# Tuning a minibinder for an Alcanivorax stress tolerance protein

The target is a NirD/YgiW/YdeI family stress tolerance protein from Alcanivorax.

Target sequence: MKTLMAAALLILAASASADSDMLHSSADISAHTAAGTPVQLKGEILQSLGNDRYLLRDREGRIEIQLPGKLTAGQTLDPGTRLTISGEVEQTSTHPRVDAHKLHSLKSAINPASSTISY

Starting binder: PTLYELARDVANAGSPREAARALDRFHRRLQQLLGPHAAQNIYLMGIEIANEKDPRKKRAVLEEALREIRAAQ

The two are predicted to dock like this:
């Protein structure tokens, strides 16, 4: 059997006509989700991945986000920070991510050492 | 190859390049066996574990990944 990589790329191009409704969950975002699909996520920062990228957890799972520094006043977000963002789906070579365009709310962990977040 | 054999290849990798290739094969197989959502979650948990310095958090994420693997099988 030949690899699924070439077929996946072709399928993603064909999937560009996917539903344009706004997504609200990491579980709705997959390799089949059209790039540019609008999404709003509410969740907790688990880690900074560098280059304005973060690992976010919502109620359904984990998703990588890109959150430009201008939206965070140049600050790297600490683990435990809760936020609501909206943006659009971006497909990378290994997994989808959400490129944030707007930060609707942010609640920093008041004291990260004393605010133990379990996931 | 089974998920077990692929996970063993990741554990036995002798270089960062070899580990990256083993992880890629593991991720692709996870997608085939567990569906794309579970596979994505487990893959991101692996990245989280690799970057985590706190052993308590590292173990908590590992336990969550194992629960998700068991639930998906």
């Amino acid at each position: 059997m030949k690899t699924l990589m070439a077929a996946a790329l072709l399928i993603l191009a064909a999937s560009a006509s996917a539903d344009s409704d706004m997504l609200h969950s990491s579980a709705d975002i997959s390799a089949h989700t059209a790039a540019g699909t609008p999404v709003q996520l509410k969740g907790e920062i688990l880690q900074s991945l560098g280059n304005d990228r973060y690992l976010l957890r919502d109620r359904e799972g984990r998703i990588e986000i890109q959150l430009p520094g201008k939206l965070t006043a140049g600050q790297t977000l600490d683990p435990g920070t809760r936020l609501t963002i909206s943006g659009e789906v971006e497909q990378t070579s290994t997994h989808p991510r959400v490129d944030a365009h707007k930060l609707h709310s942010l609640k920093s962990a008041i004291n990260p050492a004393s605010s133990t977040i379990s996931y | 190859p089974t998920l077990y054999e692929l996970a063993r290849d990741v554990a036995n990798a002798g270089s960062p390049r070899e580990a990256a290739r083993a992880l890629d094969r593991f991720h692709r197989r996870l997608q085939q066996l567990l569906g794309p959502h579970a596979a994505q979650n487990i893959y991101l948990m692996g990245i989280e574990i690799a970057n985590e310095k706190d052993p308590r958090k590292k173990r908590a994420v590992l336990e969550e990944a194992l629960r998700e693997i068991r639930a998906a099988q």

Every structure here is a model, and every verdict on binding is a prediction drawn from it rather than a measurement.

## The binder's helices and the target's T94 loop

Does the binder attach better after R70H? No, it is predicted to attach about as before. Neither arginine nor histidine makes steady target contact from this spot on helix 4. Elsewhere, binder H27 gains a hydrogen bond to the backbone of target T94, with no evident payoff. The starting binder remains the working design.

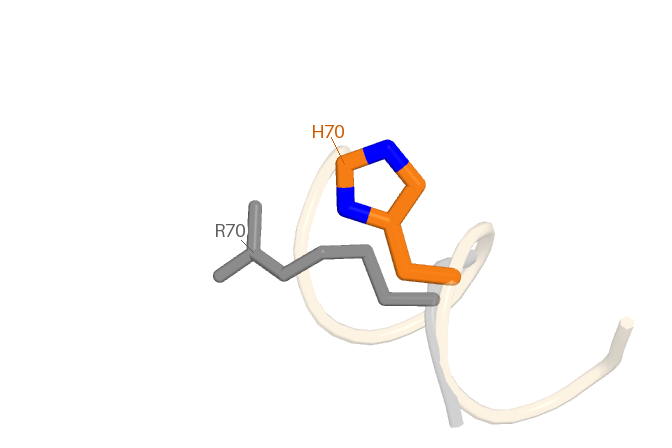
R70H, with no target residue near enough to draw; close-ups show old side chains in gray, new ones in orange and target residues in blue. The close-ups each come from a single predicted structure, whose polar contacts are dashed; only those that persist from model to model count as bonds in the text.

Would E48Q with A60S make a stronger or weaker binder? A far stronger one, by prediction, and it becomes the working design. On helix 3, Q48 keeps the glutamate's packing against target L46, Q47 and L55 and its backbone hydrogen bond with Q47, but trades a salt bridge to target R62 for a hydrogen bond. A neutral amide may sit more comfortably beside those leucines. Binder I47 also gains packing on target L49, while H27 packs on target T94 and bonds to its backbone. Position 60, on helix 4, has no steady contact either way, but this variant cannot divide the credit.

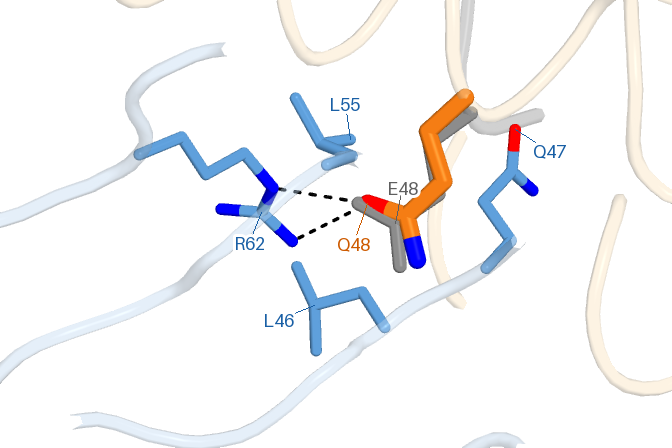
E48Q beside target L46, Q47, L55 and R62.

Is H27Y beneficial for engaging the target? No, it is predicted to be very detrimental. The histidine on helix 2 packs on target T94 and hydrogen-bonds to its backbone, whereas tyrosine only grazes it. The longer ring probably cannot settle in the same place. H27 stays.

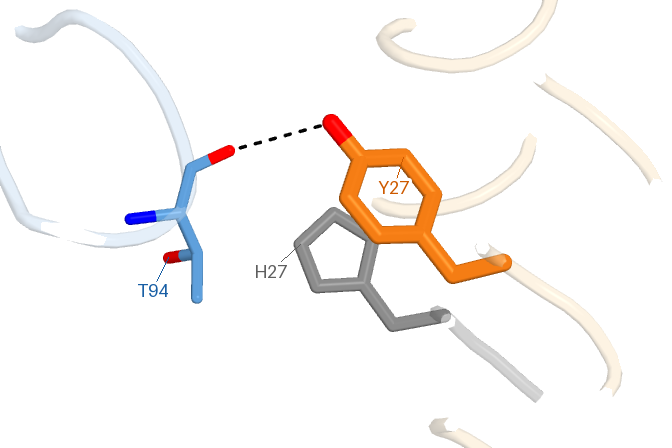
H27Y next to target T94.

## Around target L49 and L55

Where does I47L with E64S belong: stronger, weaker or unchanged? Much weaker in the model, so both are dropped. On helix 3, I47 rests on target L49, while leucine merely brushes it and its neighbours. On helix 4, serine gives up the salt bridge from binder E64 to target R62. Either loss could be responsible, and new packing of binder Y43 on target H95 does not compensate.

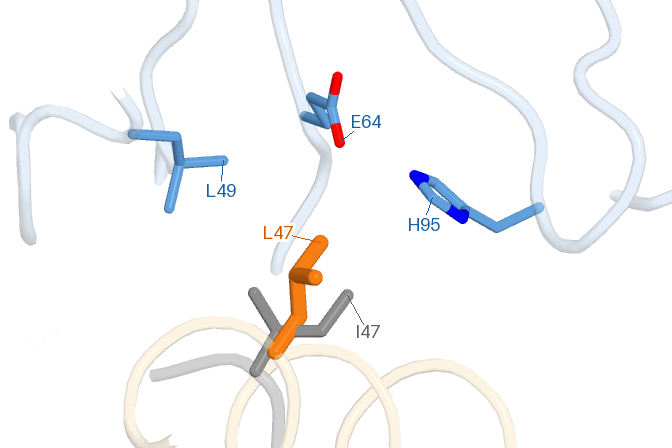
I47L among target L49, E64 and H95.

Does E52F help the binder attach? No, predicted attachment is much poorer, and the model finds no dependable binding position. The original glutamate sits in a binder loop and only skims target Q47, so lost contacts explain little. A bulky, oily ring may be ill-suited to this polar edge. E52 stays.

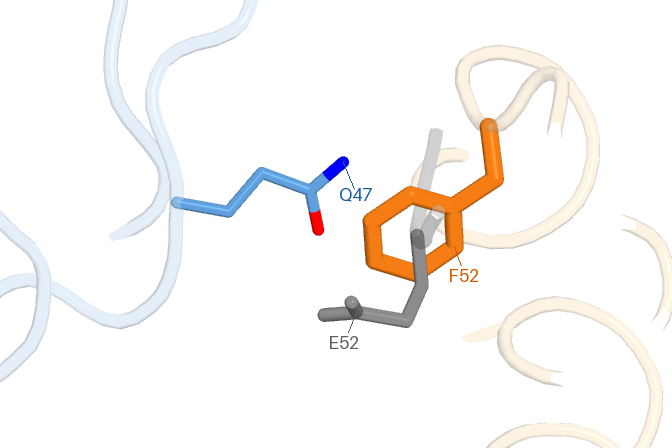
E52F near target Q47.

Would you call the binder stronger or weaker with L44I? Stronger, the model says, and I44 joins the working design. This helix 3 residue still packs on target L55 and R62, though it lets go of H95. Around it, binder Y43 picks up target H95, N41 adds a hydrogen bond to target R62, and H37 bonds to the backbone of target E60. Hydrogen bonds from binder H27 to T94 and Q48 to R62 disappear. Isoleucine branches closer to the backbone, which may let the helix settle a little differently.

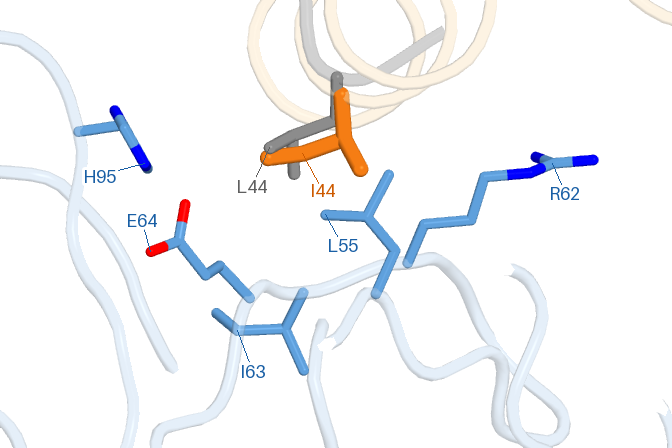
L44I with target L55, R62, I63, E64 and H95.

Does pairing L30A with the reversal I44L benefit binding? No, the pair is predicted to be inconsequential, and the working design stands. L44 packs on target L55, R62 and I63, and binder E68 gains a salt bridge to R62, while binder I47 loses target L55. Position 30, on helix 2, has no steady contact before or after. L30A may offset the reversal, or isoleucine's advantage may depend on its surroundings.

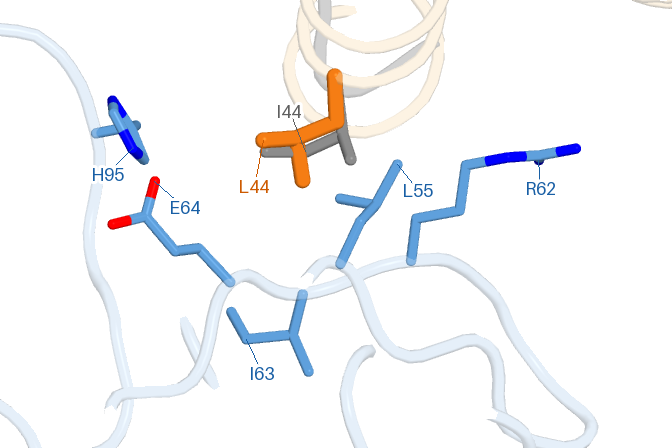
I44L with target L55, R62, I63, E64 and H95.

## Facing target P96 and R62

Is Q40V with K57N stronger, weaker or no different? Far weaker by prediction, with no reliable placement on the target, so neither is kept. From helix 3, Q40 hydrogen-bonds to the backbone of target I29 and packs on P96. Valine is shorter and its side chain cannot make that bond. Binder K57, on helix 4, only brushes target L46 and P79, which makes Q40V the likelier culprit, though unproven.

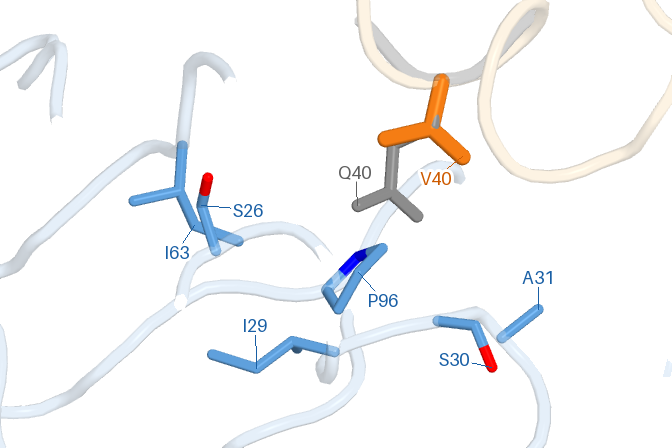
Q40V laid onto the earlier design's pose, with target S26, I29, S30, A31, I63 and P96.

Does the binder hold on better after M45A? No, it is expected to hold much less well, and the model cannot dock it with confidence. M45, on helix 3, packs against target R62. Trimming it to a methyl group may remove support that this version of the binder relies on. The working design is unchanged.

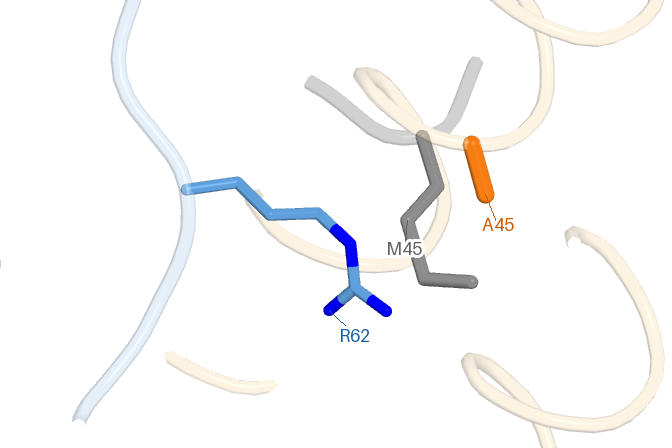
M45A laid onto the earlier design's pose, beside target R62.

Would R28Q with E64Q strengthen or weaken the binder? The prediction is a large weakening, with no convincing bound structure, and both are discarded. Glutamine lacks the charge behind binder E64's salt bridge to target R62, a plausible cause. R28, on helix 2, has no steady target contact, but that does not rule it out.

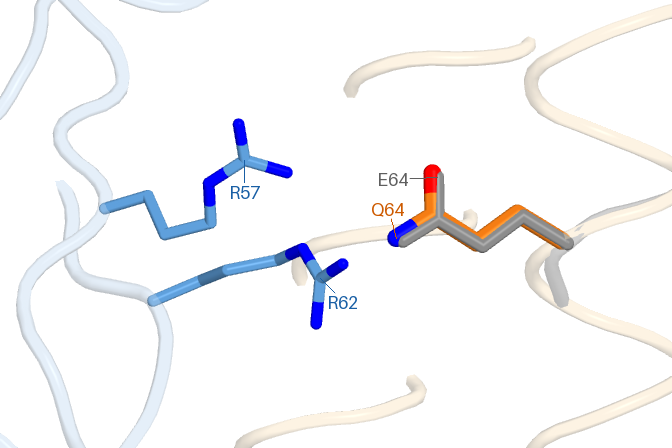
E64Q laid onto the earlier design's pose, near target R57 and R62.

Can R28Y alone be considered beneficial? No, it is computed to be strongly detrimental, again leaving the binding position uncertain. Since R28 has no lasting contact to lose, the interface offers no explanation. The arginine may matter to the binder's own helix or surface charge, and it stays.

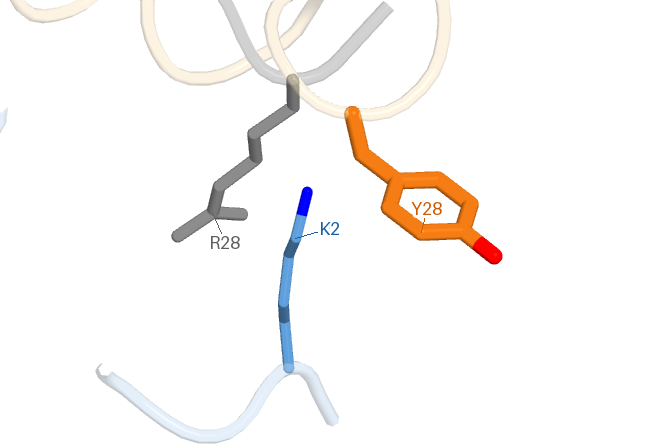
R28Y laid onto the earlier design's pose, with target K2.

## Helix 3 and the residues around it

Which bin fits Q31N with I47M: stronger, weaker or no change? Weaker, by a wide predicted margin, so both are set aside. Binder I47 packs on target L49, L55 and H95, and methionine retains L55 and H95 but misses L49. Binder H37 also loses its bond to target E60, while P36 gains packing on target H32. Position 31, on helix 2, makes no steady contact with either residue. As with leucine, the loosened hold on L49 suggests that isoleucine's shape fits best, though neither swap is tested alone.

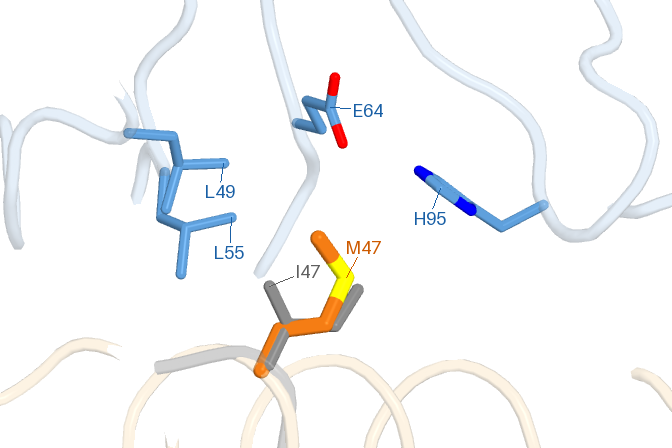
I47M among target L49, L55, E64 and H95.

Does reverting with S60A improve attachment? No, modelled attachment is far worse, so S60 stays. Neither side chain touches the target steadily, and contacts do not account for the drop. Serine may act within the binder. The result also cautions against crediting the earlier paired gain to E48Q alone.

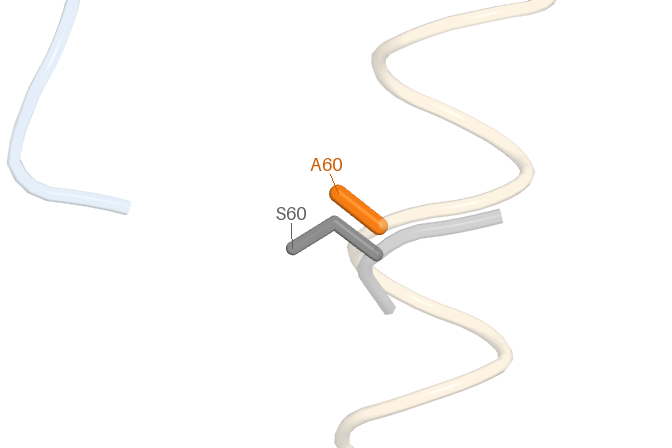
S60A, with no target residue near enough to draw.

Would G35P together with M45A give a stronger or weaker binder? A stronger one is predicted, and both enter the working design. A45 still packs on target R62, binder I44 picks up target H95, and binder E68 forms a salt bridge to R62, although H37 loses its bond to target E60. Position 35, in the loop before helix 3, has no steady contact as glycine or proline. Because M45A alone fares badly, proline evidently changes its effect, perhaps by stiffening the loop and positioning the helix. Whether G35P would help on its own is unknown.

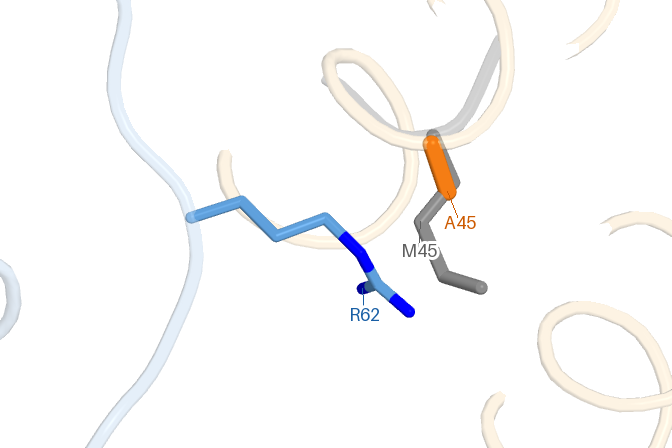
M45A beside target R62.

Is Q40N with N41E good for engagement? No, it is predicted to be very harmful, and both are left out. The binder shifts on the target. N40 bonds to target Q47 and packs on L49, in place of Q40's contacts with I29 and P96. N41 hydrogen-bonds to target R62, including its backbone, whereas glutamate finds no steady partner despite its complementary charge. Binder Y43 loses target H95, and I44 and A45 lose R62. The original amides probably help keep helix 3 aligned.

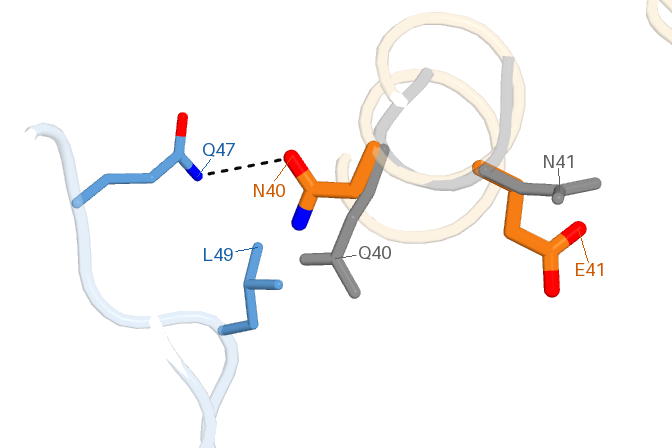
Q40N and N41E near target Q47 and L49, with the old binder laid onto the new pose.

Should Y43L with N51S be filed as stronger, weaker or unchanged? Much weaker in the prediction, with no trustworthy docked arrangement, so neither is carried forward. On helix 3, Y43 packs on target H95 and N51 on target L49. Leucine removes an aromatic ring and serine shortens the reach, so either could undermine the fit.

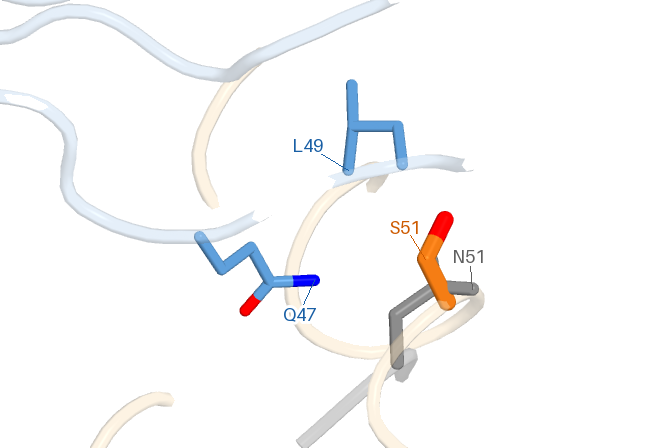
N51S near target Q47 and L49.

## What this target wants

The best design carries G35P, L44I, M45A, E48Q and A60S. It is predicted to bind far better than the start, with a confidently modelled interface.

Final binder: PTLYELARDVANAGSPREAARALDRFHRRLQQLLPPHAAQNIYIAGIQIANEKDPRKKRSVLEEALREIRAAQ

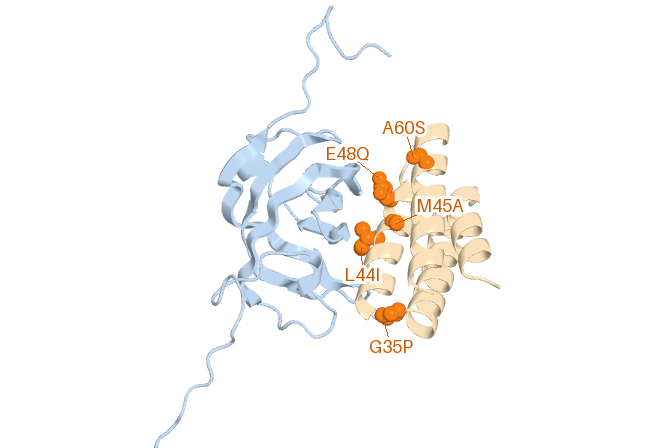
The final complex, with the target pale blue, the binder pale orange and side chains that differ from the start as orange spheres.

The predictions favor helix 3 as the main contact surface, with branched hydrophobic side chains at its centre: binder I44 on target L55, R62 and H95, and binder I47 on target L49 and L55. Neutral amides surround them. Q40 reaches target I29 and P96, N41 bonds to target R62, Q48 covers target L46, Q47 and L55, and N51 meets target L49. At the edges, the binder's Y43 ring lies on target H95, H27 on T94 and H37 on A27.

Negative charge appears best placed on helix 4, where binder E64 pairs with target R57 and R62, and E68 with R62. Away from direct contact, the models favor keeping R28 and S60, and accept A45 in the company of P35. They argue against large aromatics at binder positions 27, 28 and 52. Variants that shorten Q40, replace I47 or neutralize binder E64 also fare poorly in prediction, though each carries a second mutation that may share the blame.